# Side-chain replacements in a nanobody against a FeoA-like protein

An aspartate on a surface loop stands out in a site otherwise rich in hydrophobic and basic side chains. It belongs to the target, a ferrous iron transporter FeoA-like domain-containing protein from Phycisphaerae. All structures and effects described here come from computational prediction, and none is measured.

Target sequence: MFSDDVYCVKDSIMQTNKETQSMPLIQVPAGKTVEVVFIDAGHGLKNRLASMGVLSHSTFKVLRNEGAGRLIVGIKNSKVVIGRGASGKIFVRECE

Starting nanobody: QVQLQESGGGLVQAGGSLRLSCAASGRTSGIYWMGWFRQAPGKEREFVAAVNWRRGSTYNADSVKGRFTISRDNAKNTVSLQMNSLKPEDTAVYYCAALEEGLDDDDVTIYWGQGTQVTVSS

Backbone model:
Amino acid sequence: MFSDDVYCVKDSIMQTNKETQSMPLIQVPAGKTVEVVFIDAGHGLKNRLASMGVLSHSTFKVLRNEGAGRLIVGIKNSKVVIGRGASGKIFVRECE
Amino acid sequence: QVQLQESGGGLVQAGGSLRLSCAASGRTSGIYWMGWFRQAPGKEREFVAAVNWRRGSTYNADSVKGRFTISRDNAKNTVSLQMNSLKPEDTAVYYCAALEEGLDDDDVTIYWGQGTQVTVSS
Repeated sequence: MFSDDVYCVKDSIMQTNKETQSMPLIQVPAGKTVEVVFIDAGHGLKNRLASMGVLSHSTFKVLRNEGAGRLIVGIKNSKVVIGRGASGKIFVRECE
Repeated sequence: QVQLQESGGGLVQAGGSLRLSCAASGRTSGIYWMGWFRQAPGKEREFVAAVNWRRGSTYNADSVKGRFTISRDNAKNTVSLQMNSLKPEDTAVYYCAALEEGLDDDDVTIYWGQGTQVTVSS
């Protein structure tokens, strides 16, 4: 996981301009690595997410998203629980 | 519980304009954001624009900034997408989407419309 993660490369020569995806985190299946593009939330939720390492340009792996429960993501050496409400307000792009 | 209906798609020449509209019906009191996504043939669905329902703040994908403007009418539960300076690359099925929150923090759902085709000819 941490040593073998795929980098999210935004402006490299290796990334073409063919496709740029962005979607709410709540829709991302387990196993995917994502980068936060923006968070559609007020200061309170944004500050709480930032204290957990979830803010613009953060990268993490979705460890659990079974469609009915809270999401679990892996950030560095930690597992972070994200409520479903919050996950609908976090827009991410999938990393290669 | 929420139904979304798009309108305004069609065929237009490059450089032209279109205005998409999306009306929400059903249990709309919990809408948090509404917005637009699009999917071109052979590509994955991508974010275009969204508006936060209470605050009115808007977000646009980089590929459409300066050309597309999202706006809302909370009284009619509608969101519109004004699309100017259209390019052939904007050709896609455009889907309206809404995030609806229930009373429980974990009671959230994303609703999708049926899609409306936008075709930009060169």

Numbering is sequential along each chain, with no antibody scheme. Each round makes replacements in the reference, meaning the best binder so far.

At the start, the binder's Tyr32, Asn52, Arg55 and Tyr59 surround that aspartate, Asp40. The binder's CDR3 loop follows the target helix from Arg84 to Lys89, while its framework residues Phe37 and Phe47 rest on target Pro24 and Ser22, respectively.

1. Does S57R with D107T improve predicted binding, or is it a liability? Result: It's a major liability. In the reference, binder Ser57 in CDR2 only grazes target Asp40, and Asp107 in CDR3 has no lasting partner. The variant cannot be placed reliably on the target, and those sparse contacts do not explain why.

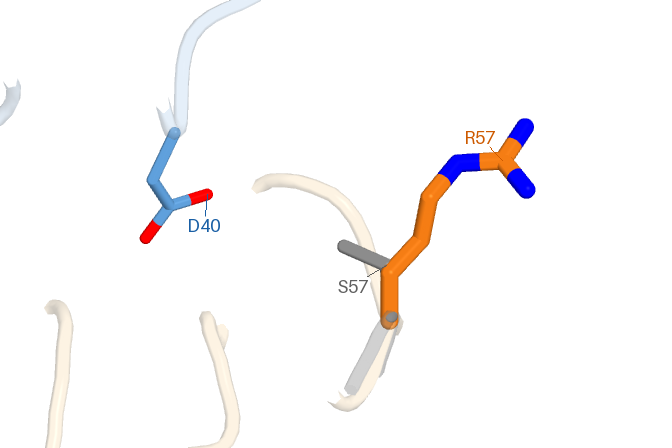
S57R beside target Asp40, with the old side chain gray, the new one orange and the target's residues blue. Each close-up shows one of several predicted models, with close polar atoms joined by dashes; only those that persist from model to model count as bonds in the text.

2. What do N52R and L99F do to the modelled interaction with the target? Result: They loosen it greatly. Binder Asn52 in CDR2 normally hydrogen-bonds to target Asp40, and Leu99 in CDR3 lies against target Gly88. No dependable binding geometry emerges for the variant. Both replacements add bulk, so crowding is possible, but neither is tested alone.

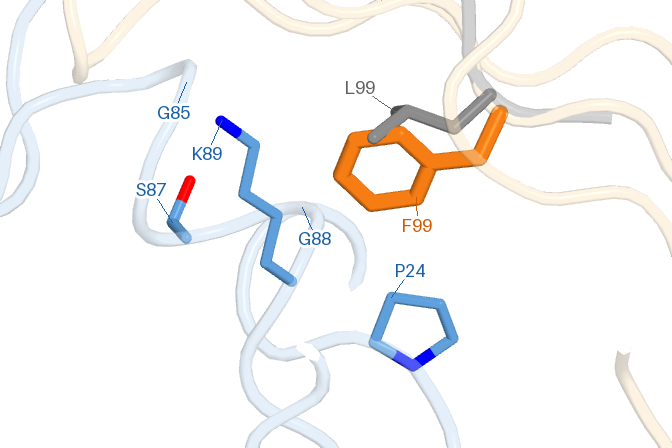
L99F among target Pro24, Gly85, Ser87, Gly88 and Lys89.

3. Would R55S with D107T be considered an affinity-maturing change? Result: No, it sharply erodes predicted affinity. Binder Arg55 in CDR2 forms a salt bridge with target Asp40, which a short, neutral serine cannot reproduce. That loss may be why the variant finds no clear position, since binder residue 107 has no steady contact to lose.

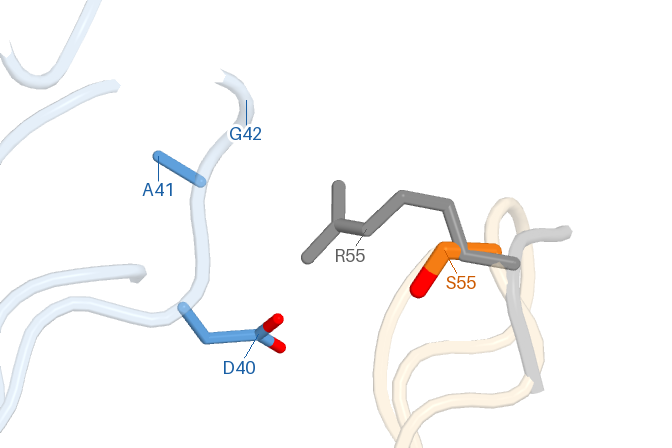
R55S near target Asp40, Ala41 and Gly42.

4. If I introduce R55K and D106E, does predicted binding go down? Result: Yes, it drops steeply. The reference has salt bridges from binder Arg55 to target Asp40 and from binder Asp106, in CDR3, to target Arg70. Both replacements preserve charge, yet the variant's placement becomes uncertain, suggesting that side-chain length and shape also matter.

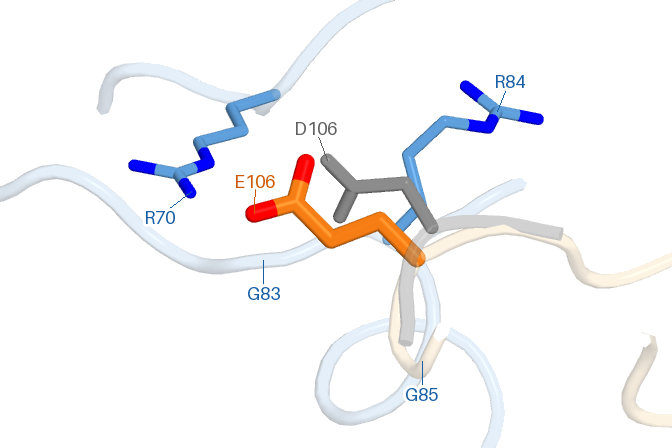
D106E with target Arg70, Gly83, Arg84 and Gly85.

5. Does S57R with V108G improve predicted binding, or is it a liability? Result: It improves predicted binding, and both replacements enter the reference. Binder Val108 in CDR3 presses against target Arg84 and Gly85, whereas glycine only skims them. Binder Asp105 gains a salt bridge to target Arg48 and a backbone hydrogen bond to Ala86, although binder Asp106 loses its bond to the Arg84 backbone. The new Arg57 sits near target Lys46, a like charge with no obvious benefit. Glycine may let CDR3 settle better against the helix, but its contribution is not isolated.

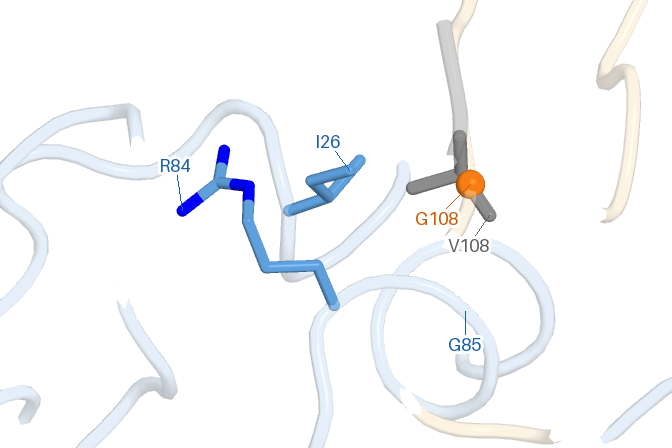
V108G beside target Ile26, Arg84 and Gly85.

6. What do L99E and I110F do to the modelled interaction? Result: They loosen it severely. Binder Leu99 covers target Gly88 and Lys89, while Ile110, also in CDR3, fits against target Pro24, Ile26 and Gln27. The variant yields no trustworthy complex. Burying a carboxylate could be costly even near a lysine, and a rigid ring may not fit where isoleucine does.

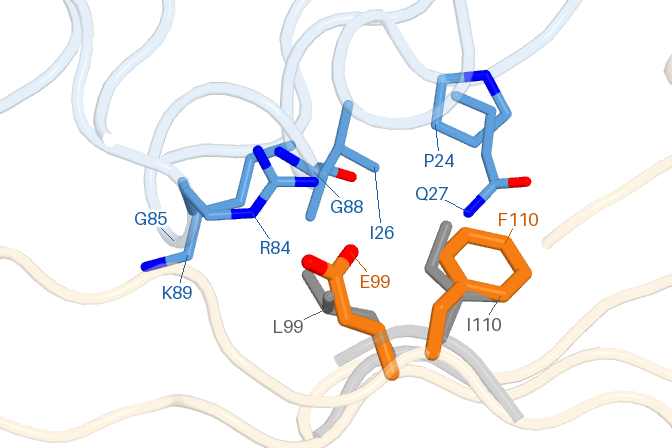
L99E and I110F with target Pro24, Ile26, Gln27, Gly88 and Lys89.

7. Would Y32F, Y59F and D106K together count as affinity maturation? Result: No, they strongly erode predicted affinity. Without their hydroxyls, binder residues 32 in CDR1 and 59 in CDR2 still pack against the target but lose their hydrogen bonds to its Asp40. Lysine at binder position 106 reverses the charge and gives up the salt bridge to target Arg70. The binder also shifts, breaking the backbone bond from its Phe47 to target Ser22. Any of these losses could contribute.

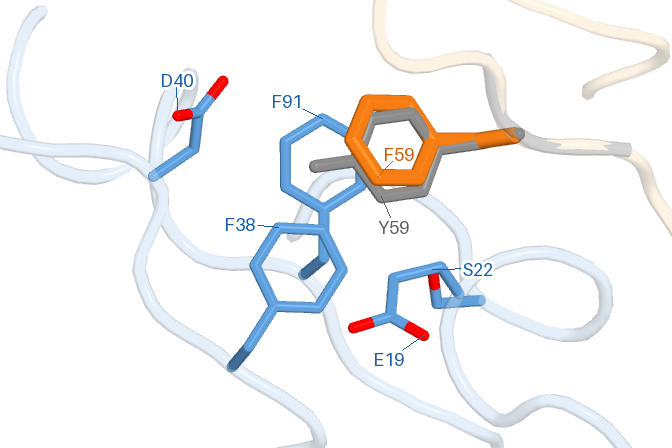
Y59F near target Phe38, Asp40 and Phe91.

8. If I introduce Y32N, L99I and D105S, does predicted binding go down? Result: Yes, it falls a long way. In the reference, binder Asp105 pairs with target Arg48 and Lys89, and binder Tyr32 and Leu99 also lean on that lysine. The variant has no reliable placement. Serine removes the charge, asparagine removes the ring and isoleucine moves a branch point, so together they plausibly weaken the hold around the target helix.

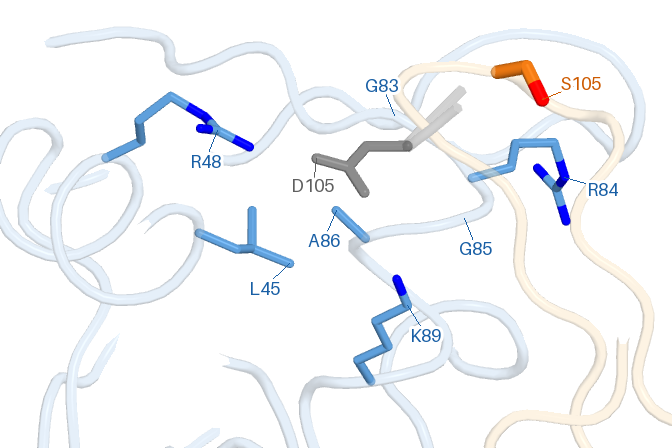
D105S among target Leu45, Arg48, Gly85, Ala86 and Lys89.

9. Does combining N52D, G108T and I110W improve predicted binding, or is it a liability? Result: It's a serious liability. No convincing complex is modelled, leaving only the old contacts as clues. Aspartate at binder position 52 would face the like charge of target Asp40. Threonine and tryptophan would add bulk where CDR3 meets target Ile26 and its surroundings.

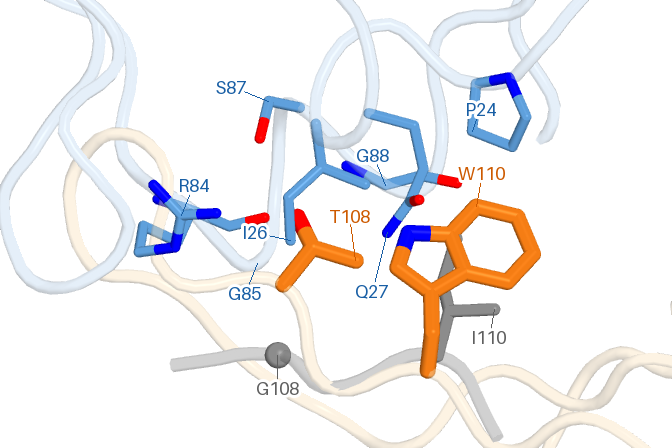
I110W and G108T with target Pro24, Ile26, Gln27, Arg84 and Gly85.

10. What do L99N, L103P and I110L do to the modelled interaction? Result: They loosen it drastically, leaving the binder's position in doubt. Asparagine puts a polar group where binder Leu99 covers target Gly88, and leucine at 110 reshapes the surface offered to target Ile26. Binder Leu103 makes no steady contact, but proline there could restrict the CDR3 backbone.

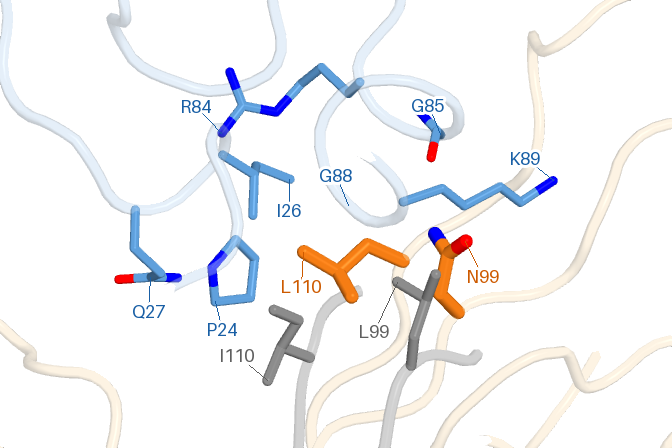
L99N and I110L near target Pro24, Ile26, Gln27, Gly88 and Lys89.

11. Would R55S, L99F and D107T together be considered affinity-maturing? Result: Yes, they mature predicted affinity, and all three join the reference. Binder Phe99 keeps leucine's contacts with target Gly88 and Lys89 and also reaches Ile26 and Gly85. A flat ring plausibly suits a helix face left open by glycines. Binder Arg55 has already lost its bridge to target Asp40 in the round 5 design, so serine probably costs little, and Thr107 brushes the helix just as aspartate does. The binder shifts, moving its Phe47 from target Phe38 and Phe91 onto Met23 and Pro24. Each replacement also appears in a much poorer variant in rounds 1 to 3, which suggests that context matters.

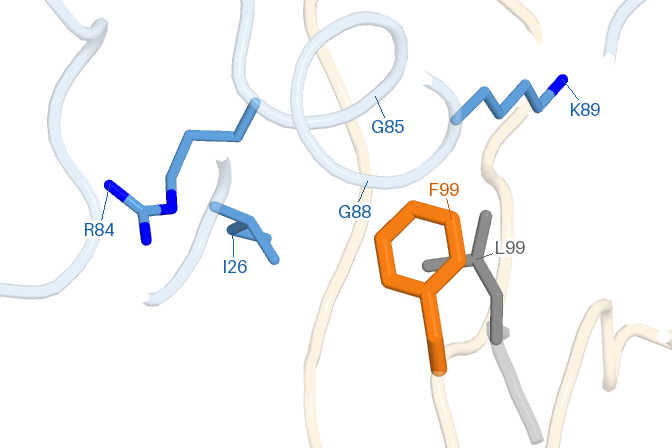
L99F with target Ile26, Arg84, Gly85, Gly88 and Lys89.

12. If I introduce D105E and G108D, does predicted binding go down? Result: Yes, it drops sharply. Binder Asp105 holds target Arg48 through its side chain and Gly85 and Ala86 through its backbone. The longer glutamate abandons these for target Arg70 and Gly83, while the new Asp108 finds no steady partner. A salt bridge to Arg70 apparently cannot replace the original network.

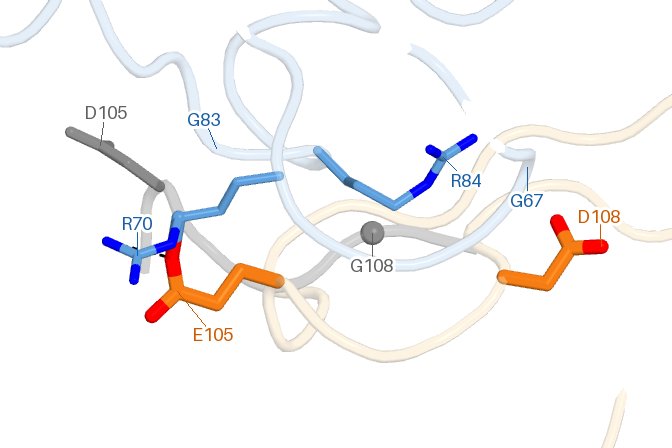
D105E and G108D with target Gly67, Arg70, Gly83 and Arg84.

13. Does combining N52R, Y59F and D106H improve predicted binding, or is it a liability? Result: It's a large liability. Binder Arg52 gains a salt bridge to target Asp40, but Phe59 loses tyrosine's hydrogen bond to that residue and its packing against target Phe91. Binder His106 trades the bridge to target Arg70 for a backbone bond to Arg84. As in round 7, the hydroxyl at 59 and the acid at 106 disappear together, so either or both may matter.

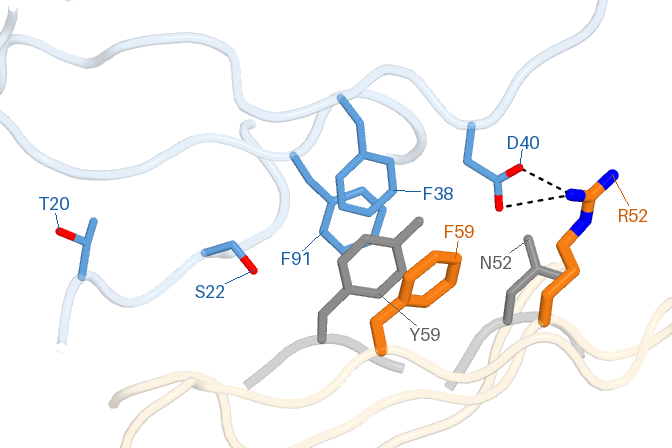
Y59F and N52R near target Phe38, Asp40 and Phe91.

14. What do R57Y, T58P and D106E do to the modelled interaction? Result: They loosen it. Binder Arg57 now lies against target Phe38, a contact that tyrosine does not keep. Neither threonine nor proline at binder position 58 steadily touches the target, though proline could strain CDR2. Binder Glu106 retains the bridge to target Arg70 and adds a backbone bond to Arg84. However, the binder shifts, taking its Phe47 off target Met23 and Pro24 and bringing its Glu44 near target Glu94, a possible source of repulsion.

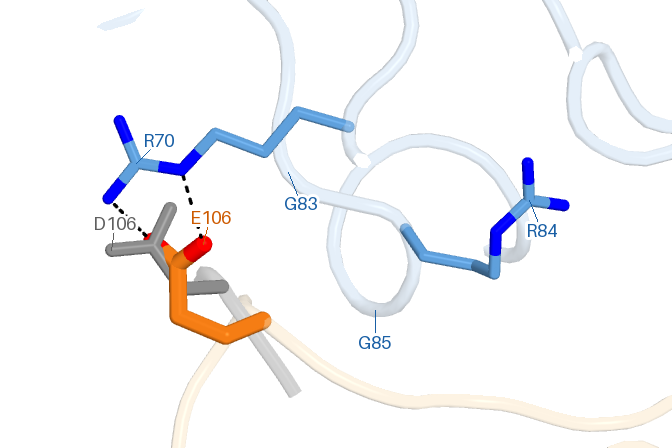
D106E beside target Arg70, Gly83, Arg84 and Gly85.

15. Would N52P with F99Y be considered an affinity-maturing change? Result: No, predicted affinity stays about flat, and the reference is unchanged. Binder Pro52 touches target Asp40 without hydrogen-bonding to it, but binder Ser55 supplies a bond instead. Tyr99 keeps most of the ring's packing and adds hydrogen bonds to the backbone of target Arg84 and Gly85. The replacements may each be harmless, or their effects may cancel.

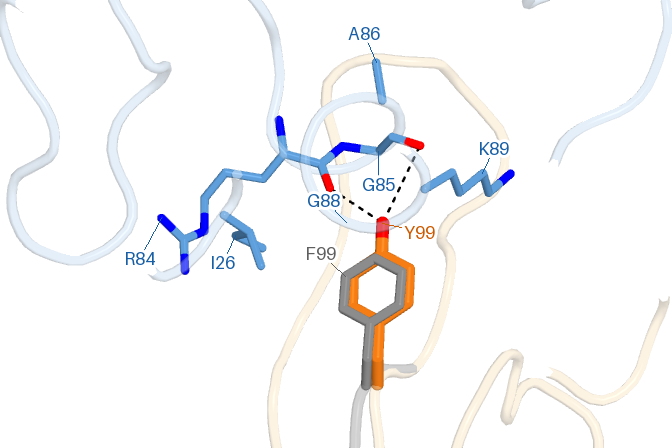
F99Y among target Ile26, Arg84, Gly85, Gly88 and Lys89.

16. If I introduce N52R, S55G and I110L, does predicted binding go down? Result: Yes, it drops. Binder Arg52 again exchanges a hydrogen bond for a salt bridge with target Asp40. Binder position 55 remains without a steady partner, and Leu110 meets target Ile26 and Gln27 as isoleucine does. These contacts do not account for the decline.

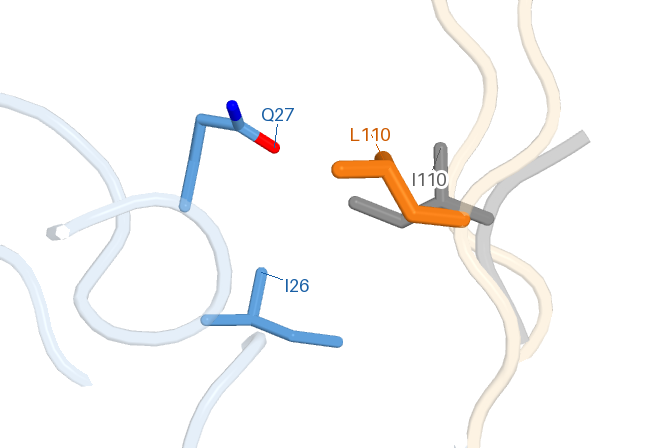
I110L beside target Ile26 and Gln27.

17. Does combining R57L, T58H and G108H improve predicted binding, or is it a liability? Result: It's a major liability. Binder Leu57 stays against target Phe38, His58 reaches target Lys18, Glu19 and Thr20, and His108 settles on target Ile26 and Arg84. Meanwhile, binder Phe99 loses target Ile26 and Lys89, and binder Ile110 loses Gln27. The histidine at 108 may displace more useful packing than it adds.

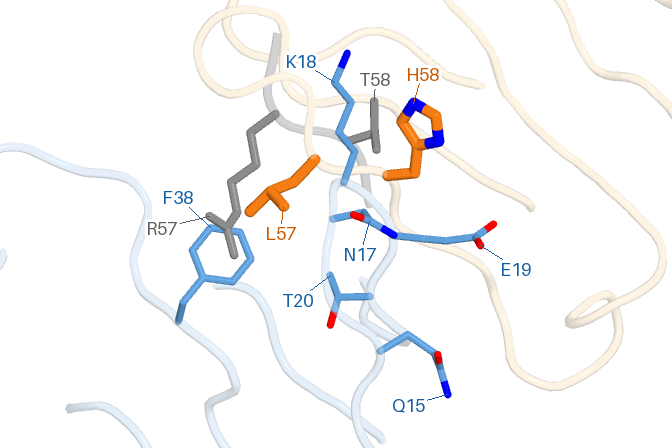
R57L and T58H with target Lys18, Glu19, Thr20 and Phe38.

The best design overall comes from round 11. It carries R55S, S57R, L99F, D107T and V108G, has a confidently modelled interface, and is predicted to bind far better than the starting nanobody.

Final sequence: QVQLQESGGGLVQAGGSLRLSCAASGRTSGIYWMGWFRQAPGKEREFVAAVNWRSGRTYNADSVKGRFTISRDNAKNTVSLQMNSLKPEDTAVYYCAAFEEGLDDDTGTIYWGQGTQVTVSS

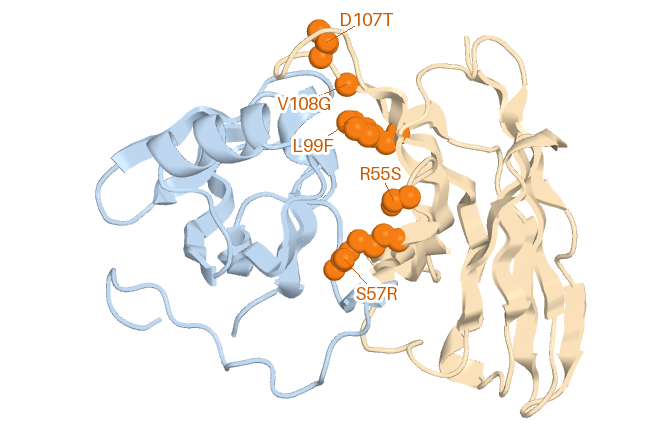
The whole final complex, with the target pale blue, the binder pale orange and the side chains that differ from the start as orange spheres.

Every round combines replacements, so preferences at single positions are inferences. Around target Asp40, the predictions favor hydrogen-bond donors on the binder: Tyr32, Tyr59 and Asn52, although Ser55 may stand in for the last. Along CDR3 they favor acids, with Glu101 facing target Lys89, a short Asp105 facing Arg48, and Asp106 facing Arg70.

For packing, they favor an aromatic ring at binder position 99 over the target's helix glycines, accompanied by glycine at 108 and by isoleucine at 110 against target Ile26 and Gln27. Binder Trp33, Phe37 and Phe47 enclose target Pro24, though no alternatives are tried there.

The predictions disfavor combinations that strip the tyrosine hydroxyls, lengthen or neutralize Asp105, remove the acid at 106, put a charge at 52, or add bulk at 108 or 110. Extra contacts tend not to pay when they disturb the fit around the target's aspartate or along its helix.